# Side-chain changes in a minibinder against the pneumococcal protein SPG_1313

The site on UPF0342 protein SPG_1313, from Streptococcus pneumoniae serotype 19F, posed a problem of mixed chemistry. Its helices and connecting loop presented aromatic and aliphatic side chains among glutamines and charged groups, so a binder had to cover nonpolar surface without leaving buried polar atoms unpaired.

Target sequence: MSNIYDSANELSRGLRGLPEYKAVKAAKDAIAADAEASKIFTEYLAFQEEIQKLAQTGQMPDASFQAKMEGFGKQIQGNSLLSEFFTKQQQLAIYLSDIEKIVFEPVSELLK

Starting 64-residue minibinder: SSESFEAVLAFAIPFLKLIASVYKPRGMAEEAKKFLRKLVERFVEENGGENEEKLRDAVDRLFD

Structure prediction before any mutation:
């Protein structure tokens, strides 16, 4: 009889084997191999970090932040490697949401 | 075109969630909701209104 930590590790290994997971990994690897896509992706990650720093100071984003967000949207739409990554990530996220519901159902039952 | 918009939508939803997640714990839920509704309006203007309702509903659910 395995303990709960063994079950969690088995789930982690199973997640790595999902076609949805492999698709995101392949899309990320394709971005890493392309100079333009890599640059945009790195800038996007830095932009997300800026949001967290801004929130720590109690400030809301302004119009320049909205313009940056709109710019990233256009850059992603215009780059097939980035578009593929975000599309595949969303498909994985849907699957992970289903797994999360199953895993945390016992806790949800206690908090009703 | 619909595939292109789906990629933009797939990009936008995680961003809406990020904003909600960092501002709600700081007691700034109302400010964050207002910002996200304005952002959704701009997204719809740039990409057409086909999915406006989905994005607005996603914002509302983040603050329910």
């Amino acid at each position: 009889m395995s303990n709960i930590y063994d079950s969690a590790n088995e789930l982690s290994r199973g997640l790595r084997g999902l076609p949805e997971y492999k698709a995101v990994k392949a899309a990320k690897d394709a971005i890493a191999a392309d100079a333009e896509a890599s640059k945009i992706f790195t800038e996007y990650l830095a932009f997300q970090e800026e949001i967290q720093k801004l929130a720590q100071t109690g400030q809301m984003p302004d119009a320049s932040f909205q313009a940056k967000m709109e710019g990233f949207g256009k850059q992603i739409q215009g780059n097939s490697l980035l578009s593929e990554f975000f599309t595949k990530q969303q498909q994985l996220a849907i699957y992970l949401s289903d797994i999360e519901k199953i895993v945390f159902e016992p806790v949800s039952e206690l908090l009703k | 075109s619909s595939e292109s918009f789906e990629a933009v939508l797939a990009f936008a939803i995680p961003f809406l969630k990020l904003i909600a997640s960092v501002y709600k714990p700081r007691g700034m839920a109302e400010e964050a909701k207002k910002f996200l509704r304005k952002l959704v309006e701009r997204f719809v203007e740039e990409n057409g209104g086909e999915n406006e309702e989905k994005l607005r509903d996603a914002v509302d659910r983040l603050f329910d």

Every structure and effect on binding described here came from computation, not experiment. Each candidate was made from the template, meaning the best design up to that point. The starting binder met the target through its first two helices.

## 1. Arg26 to Gln and Gly49 to Glu

Binder Arg26, in helix 1, lay against target Ala55 and Gln56 and hydrogen-bonded to their backbone, while binder Gly49 sat in a loop without steady target contact. Computed against the template, the change to Gln26 and Glu49 was flat for binding, and it was not kept.

Gln26 touched only target Ala55, and Glu49 found no partner. The arginine's hydrogen bonds appeared dispensable, or were offset by shifts elsewhere.

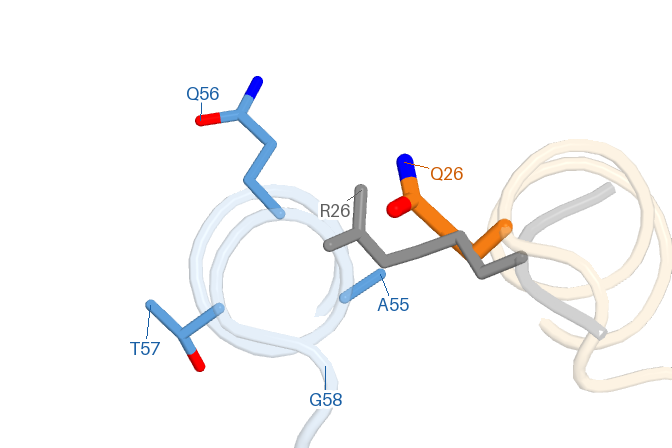
Arg26 to Gln, with the old side chain in gray, the new one in orange, and target Ala55, Gln56, Thr57 and Gly58 in blue. These views use one predicted model apiece and draw its polar contacts as dashes; the text follows the consensus of the predictions, so the two can differ.

## 2. Lys38 to Met

Binder Lys38, in helix 2, only grazed target Gln66. The sequence containing Met38 was predicted to bind with unchanged tightness, so the template stood.

Methionine settled against target Gln66, but binder Leu39 and Phe43 lost touch with target Met69, suggesting an even exchange of packing.

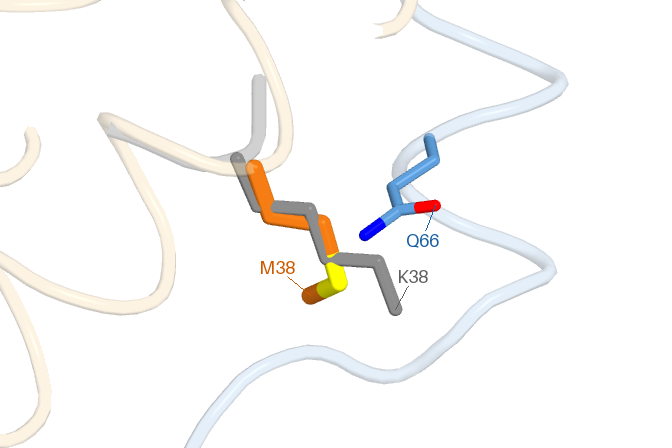
Lys38 to Met beside target Gln66.

## 3. Leu9 to Glu, Ala12 to Tyr and Leu18 to Asn

In binder helix 1, Leu9 had no steady target partner, Ala12 scarcely reached target Met69, and Leu18 rested on target Gln48 and Ile51. Together, the mutations slightly boosted predicted affinity, and this candidate became the template.

Tyr12 lay against target Met69, Asn18 hydrogen-bonded to target Gln52, and Glu9 stayed free. A ring covering methionine and an amide facing glutamine were both plausible gains, although neither was tested alone.

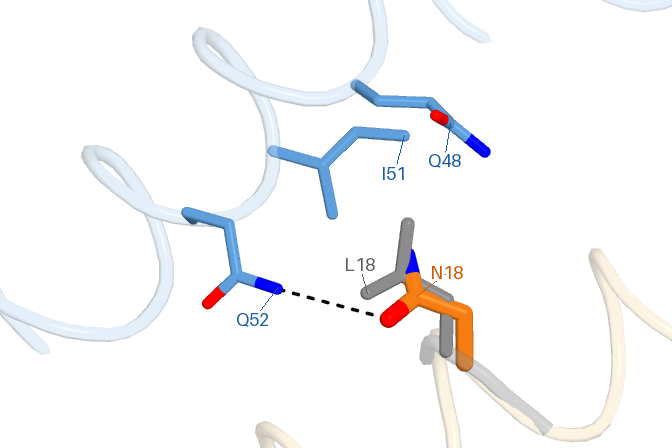
Leu18 to Asn among target Gln48, Ile51 and Gln52.

## 4. Tyr12 to Leu, Phe35 to Tyr and Arg42 to Glu

Binder Tyr12 touched target Met69. In helix 2, Phe35 covered target Met60 and Pro61, and Arg42 formed a salt bridge with target Glu70. The triple variant was modelled to bind about the same and was set aside.

Leu12 and Tyr35 kept their predecessors' partners. Glu42 hydrogen-bonded to target Gln66 but placed a negative charge near target Glu70. New contacts between helix 1 and target Gln90 may have balanced that repulsion.

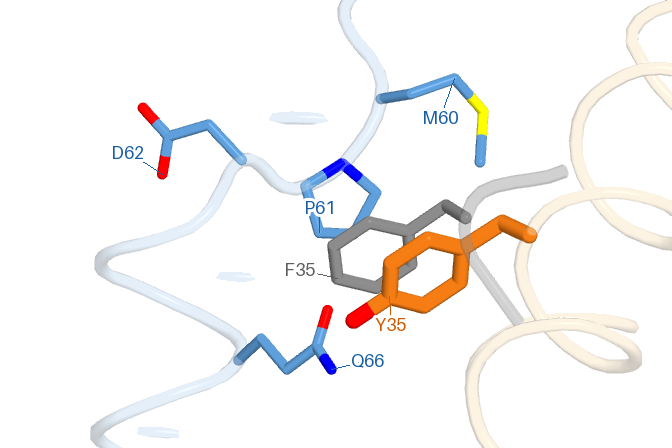
Phe35 to Tyr with target Met60, Pro61, Asp62 and Gln66.

## 5. Pro25 to Lys and Phe35 to Tyr

Binder Pro25, in helix 1, made no lasting target contact, whereas Phe35 lay on the target loop at Met60 and Pro61. Relative to the template, the pair was computed to be neutral for binding, and neither was retained.

Lys25 gained no partner, and Tyr35 held the same loop residues. The loop seemed to accept either ring, with no evident benefit from the hydroxyl.

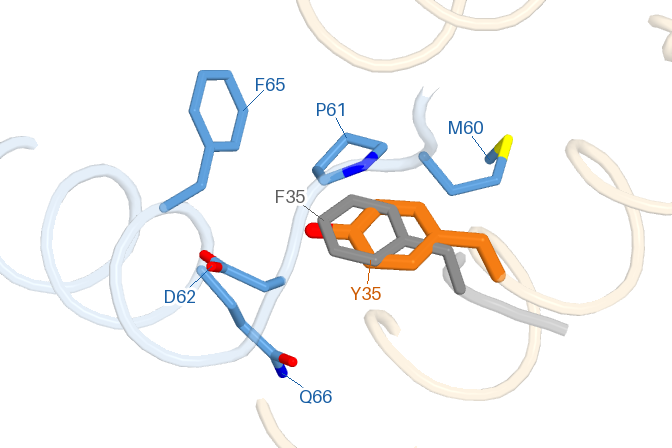
Phe35 to Tyr near target Met60, Pro61, Phe65 and Gln66.

## 6. Met28 to Asn

Binder Met28, in helix 2, rested against target Gly58 and Met60. The sequence containing Asn28 was predicted to bind more loosely and was discarded.

The complex could not be modelled reliably, leaving the new contacts unknown. A short, polar amide was probably a poor substitute for a flexible, nonpolar chain against the target's loop methionine.

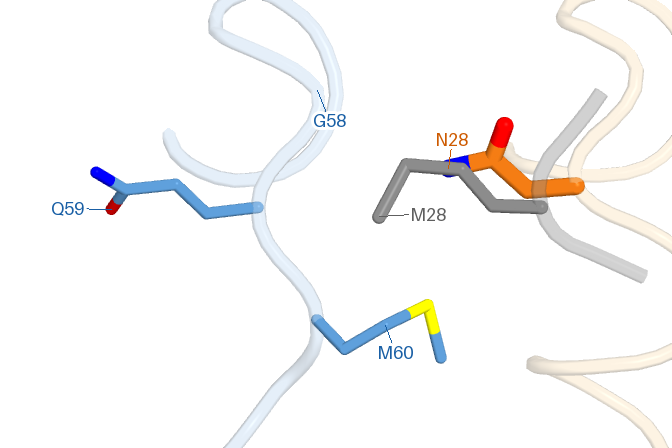
Met28 to Asn with target Gly58, Gln59 and Met60.

## 7. Phe15 to Leu, Tyr23 to Ile and Met28 to His

In binder helix 1, Phe15 touched target Phe47, Ile51 and Met69, while Tyr23 spanned target Ala55 and Gln59 through Pro61, hydrogen-bonding to the Gln59 backbone. Binder Met28 flanked the same loop. The mutations severely compromised predicted affinity and were dropped.

No dependable bound arrangement emerged. Isoleucine could not supply tyrosine's side-chain hydrogen bond, and disturbing both loop-facing residues may have loosened the hold there, but the loss could not be assigned to one mutation.

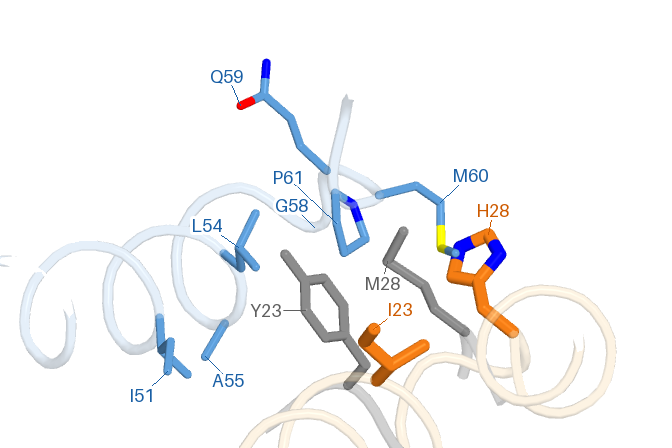
Tyr23 to Ile and Met28 to His around target Ala55, Gly58, Gln59, Met60 and Pro61.

## 8. Arg26 to Gln and Arg42 to Glu

Binder Arg26 bonded to the backbone of target Ala55 and Gln56, and binder Arg42 paired with target Glu70. The variant replacing both was modelled to bind worse, so the template was unchanged.

Gln26 kept a bond to the backbone of target Ala55. Glu42 again bonded to target Gln66 while sitting near target Glu70, and binder Ala7 and Val8 lost packing. Charge repulsion was a likely contributor, although candidate 4 had tolerated it alongside different mutations.

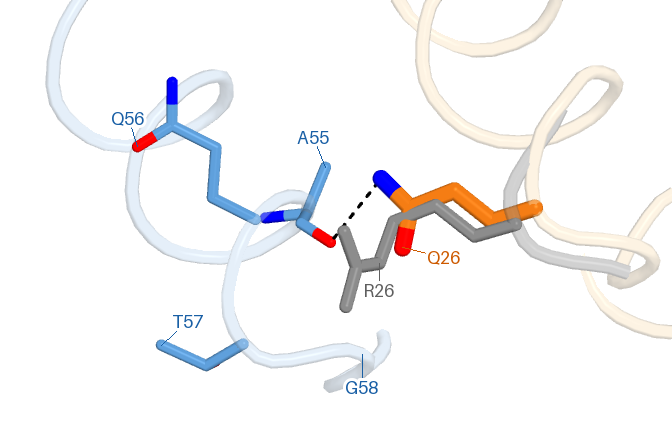
Arg26 to Gln alongside target Ala55, Gln56, Thr57 and Gly58.

## 9. Ile19 to Met and Arg42 to Glu

Binder Ile19, in helix 1, leaned on target Ile51, and Arg42 held its salt bridge to target Glu70. The computed effect of the two mutations was negative for binding, and the candidate was not adopted.

Met19 reached target Pro61 in place of Ile51, while Glu42 repeated its approach to target Gln66 and Glu70. The recurring like-charge pairing was suspect, but its effect was not separated from that of the methionine.

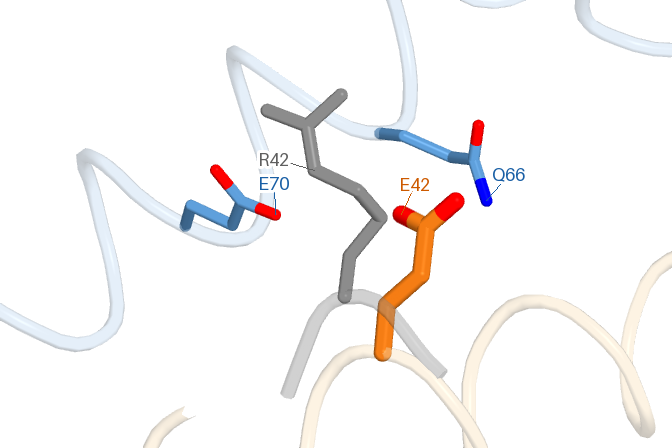
Arg42 to Glu with target Gln66 and Glu70.

## 10. Phe15 to Val and Arg26 to Gln

Binder Phe15 occupied the nonpolar patch of target Phe47, Ile51 and Met69, and Arg26 engaged target Ala55 and Gln56. The sequence containing Val15 and Gln26 was predicted to bind more tightly and became the template.

Val15 touched target Phe47, Phe65 and Met69, and Gln26 bonded to the backbone of target Ala55. Binder Val8, Asn18 and Ile19 gained packing, suggesting that less bulk let helix 1 seat more closely. Neither mutation was isolated, however, and the smaller Leu15 had not rescued candidate 7.

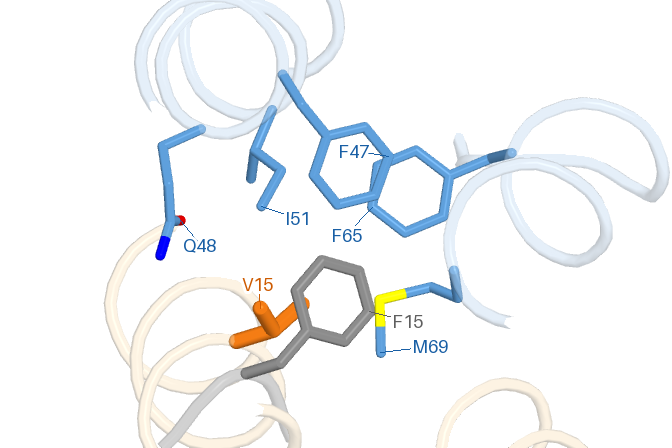
Phe15 to Val among target Phe47, Ile51, Phe65 and Met69.

## 11. Val8 to Ala and Ala58 to Leu

Binder Val8, in helix 1, contacted target Gly73 and Gln77, while binder Ala58, in helix 3, had no steady target contact. The mutations left predicted affinity essentially intact and were not carried forward.

Ala8 retained only target Gln77, and Leu58 remained unengaged. A new hydrogen bond from binder Ser4 to target Gln77 may have compensated for the lost packing.

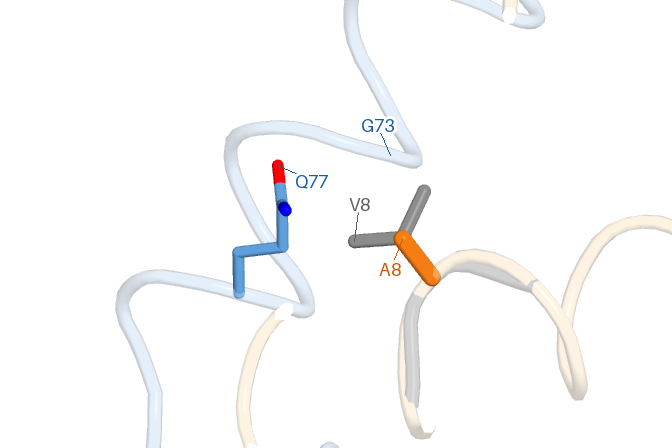
Val8 to Ala beside target Gly73 and Gln77.

## 12. Ser4 to Ala, Lys38 to Met and Arg42 to Ser

Binder Ser4, early in helix 1, touched target Gln77. Binder Lys38 and Arg42 both met target Gln66, with Arg42 also bridging to target Glu70. This variant was expected to bind about as well as the template, which stayed in place.

Ala4 kept its partner, Met38 only brushed target Gln66, and Ser42 hydrogen-bonded to target Gln66 and Glu70. Neutral hydrogen bonds could apparently stand in for the salt bridge.

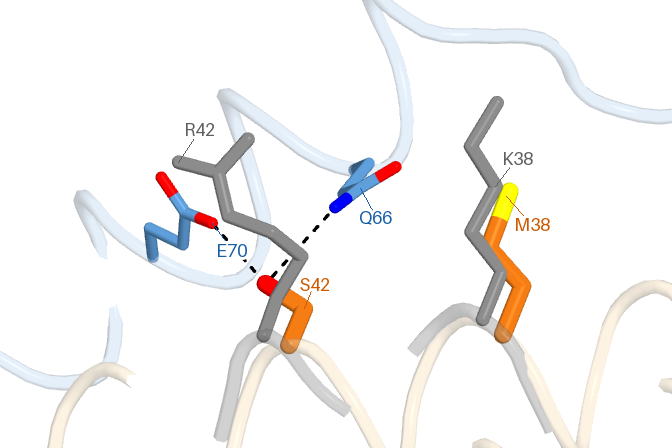
Arg42 to Ser and Lys38 to Met with target Gln66 and Glu70.

## 13. Pro14 to Ala

Binder Pro14, within helix 1, made only glancing contact with target Tyr44 and Gln48. Computed against the template, Ala14 was positive for binding and was carried forward.

Alanine touched those residues just as lightly, and some contacts elsewhere disappeared, so contacts did not explain the gain. Proline lacks the backbone amide hydrogen used in helical hydrogen bonding, and its replacement may have steadied the helix.

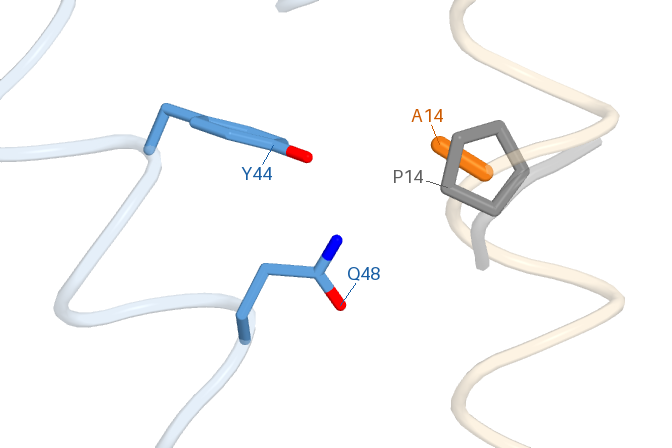
Pro14 to Ala near target Tyr44 and Gln48.

## 14. Ser4 to Ala and Ile19 to Met

Binder Ser4 lay against target Gln77, and binder Ile19 against target Ile51 and Phe65. The sequence containing Ala4 and Met19 bound more tightly in the prediction and replaced the template.

Ala4 preserved its contact. Met19 kept both partners and added target Pro61, which binder Tyr23 released. Methionine's reach or alanine's helical preference could have helped. Each had appeared earlier in a candidate that brought no gain, so the accompanying residues probably mattered.

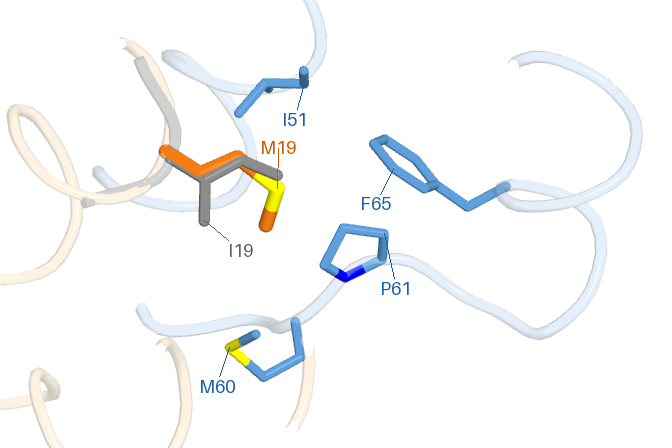
Ile19 to Met among target Ile51, Met60, Pro61 and Phe65.

## 15. Val22 to Ala

Binder Val22, in helix 1, contacted target Gln52 and Ala55. The mutation to alanine slightly raised predicted affinity and was kept.

Ala22 retained only target Gln52, and binder Met19 and Glu31 lost contact with target Phe65 and Met60, respectively. These losses did not account for the small gain, which may have reflected alanine suiting a helix better than β-branched valine.

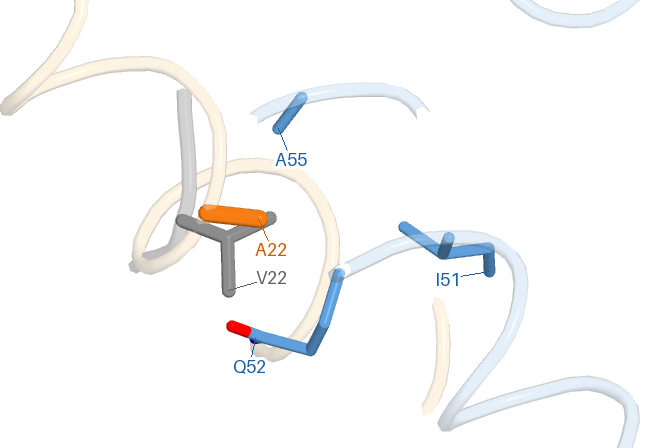
Val22 to Ala beside target Ile51, Gln52 and Ala55.

## The resulting design and the target's preferences

Candidate 15 was the best overall, with a confidently modelled interface and far better predicted binding than the start. It carried Ser4 to Ala, Leu9 to Glu, Ala12 to Tyr, Pro14 to Ala, Phe15 to Val, Leu18 to Asn, Ile19 to Met, Val22 to Ala and Arg26 to Gln.

Final sequence: SSEAFEAVEAFYIAVLKNMASAYKPQGMAEEAKKFLRKLVERFVEENGGENEEKLRDAVDRLFD

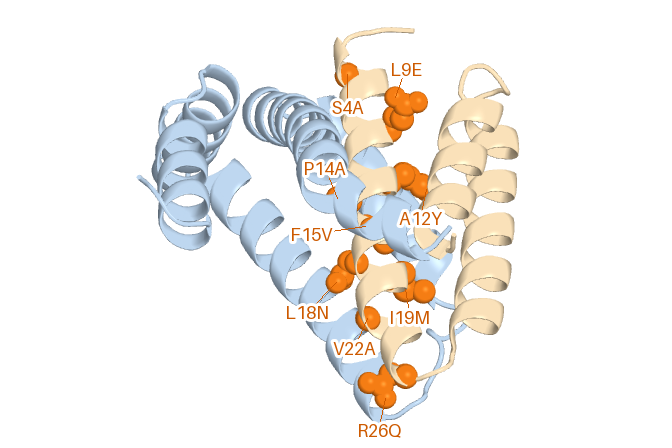
The final complex, with the target in pale blue, the binder in pale orange and side chains differing from the start as orange spheres.

The predictions favored a nonpolar face on binder helix 1. Phe11, never varied, lay among target Tyr44, Met69, Phe72, Ile76 and Phe86. Beside it, the preferred combination put tyrosine at binder position 12 over target Met69, compact valine at 15 against target Phe47, and flexible methionine at 19 between target Ile51 and Pro61. An amide at position 18 matched target Gln48 and Gln52. These choices arose in groups, and only the gains from alanine at 14 and, slightly, at 22 were isolated.

Around the target loop, the predictions favored keeping binder Tyr23 and Met28, with phenylalanine or tyrosine at 35. Binder position 42 accepted arginine or serine. They weighed against proline at 14, a short polar side chain at 28 and, less conclusively, loss of the tyrosine at 23 or a negative charge at 42 facing target Glu70.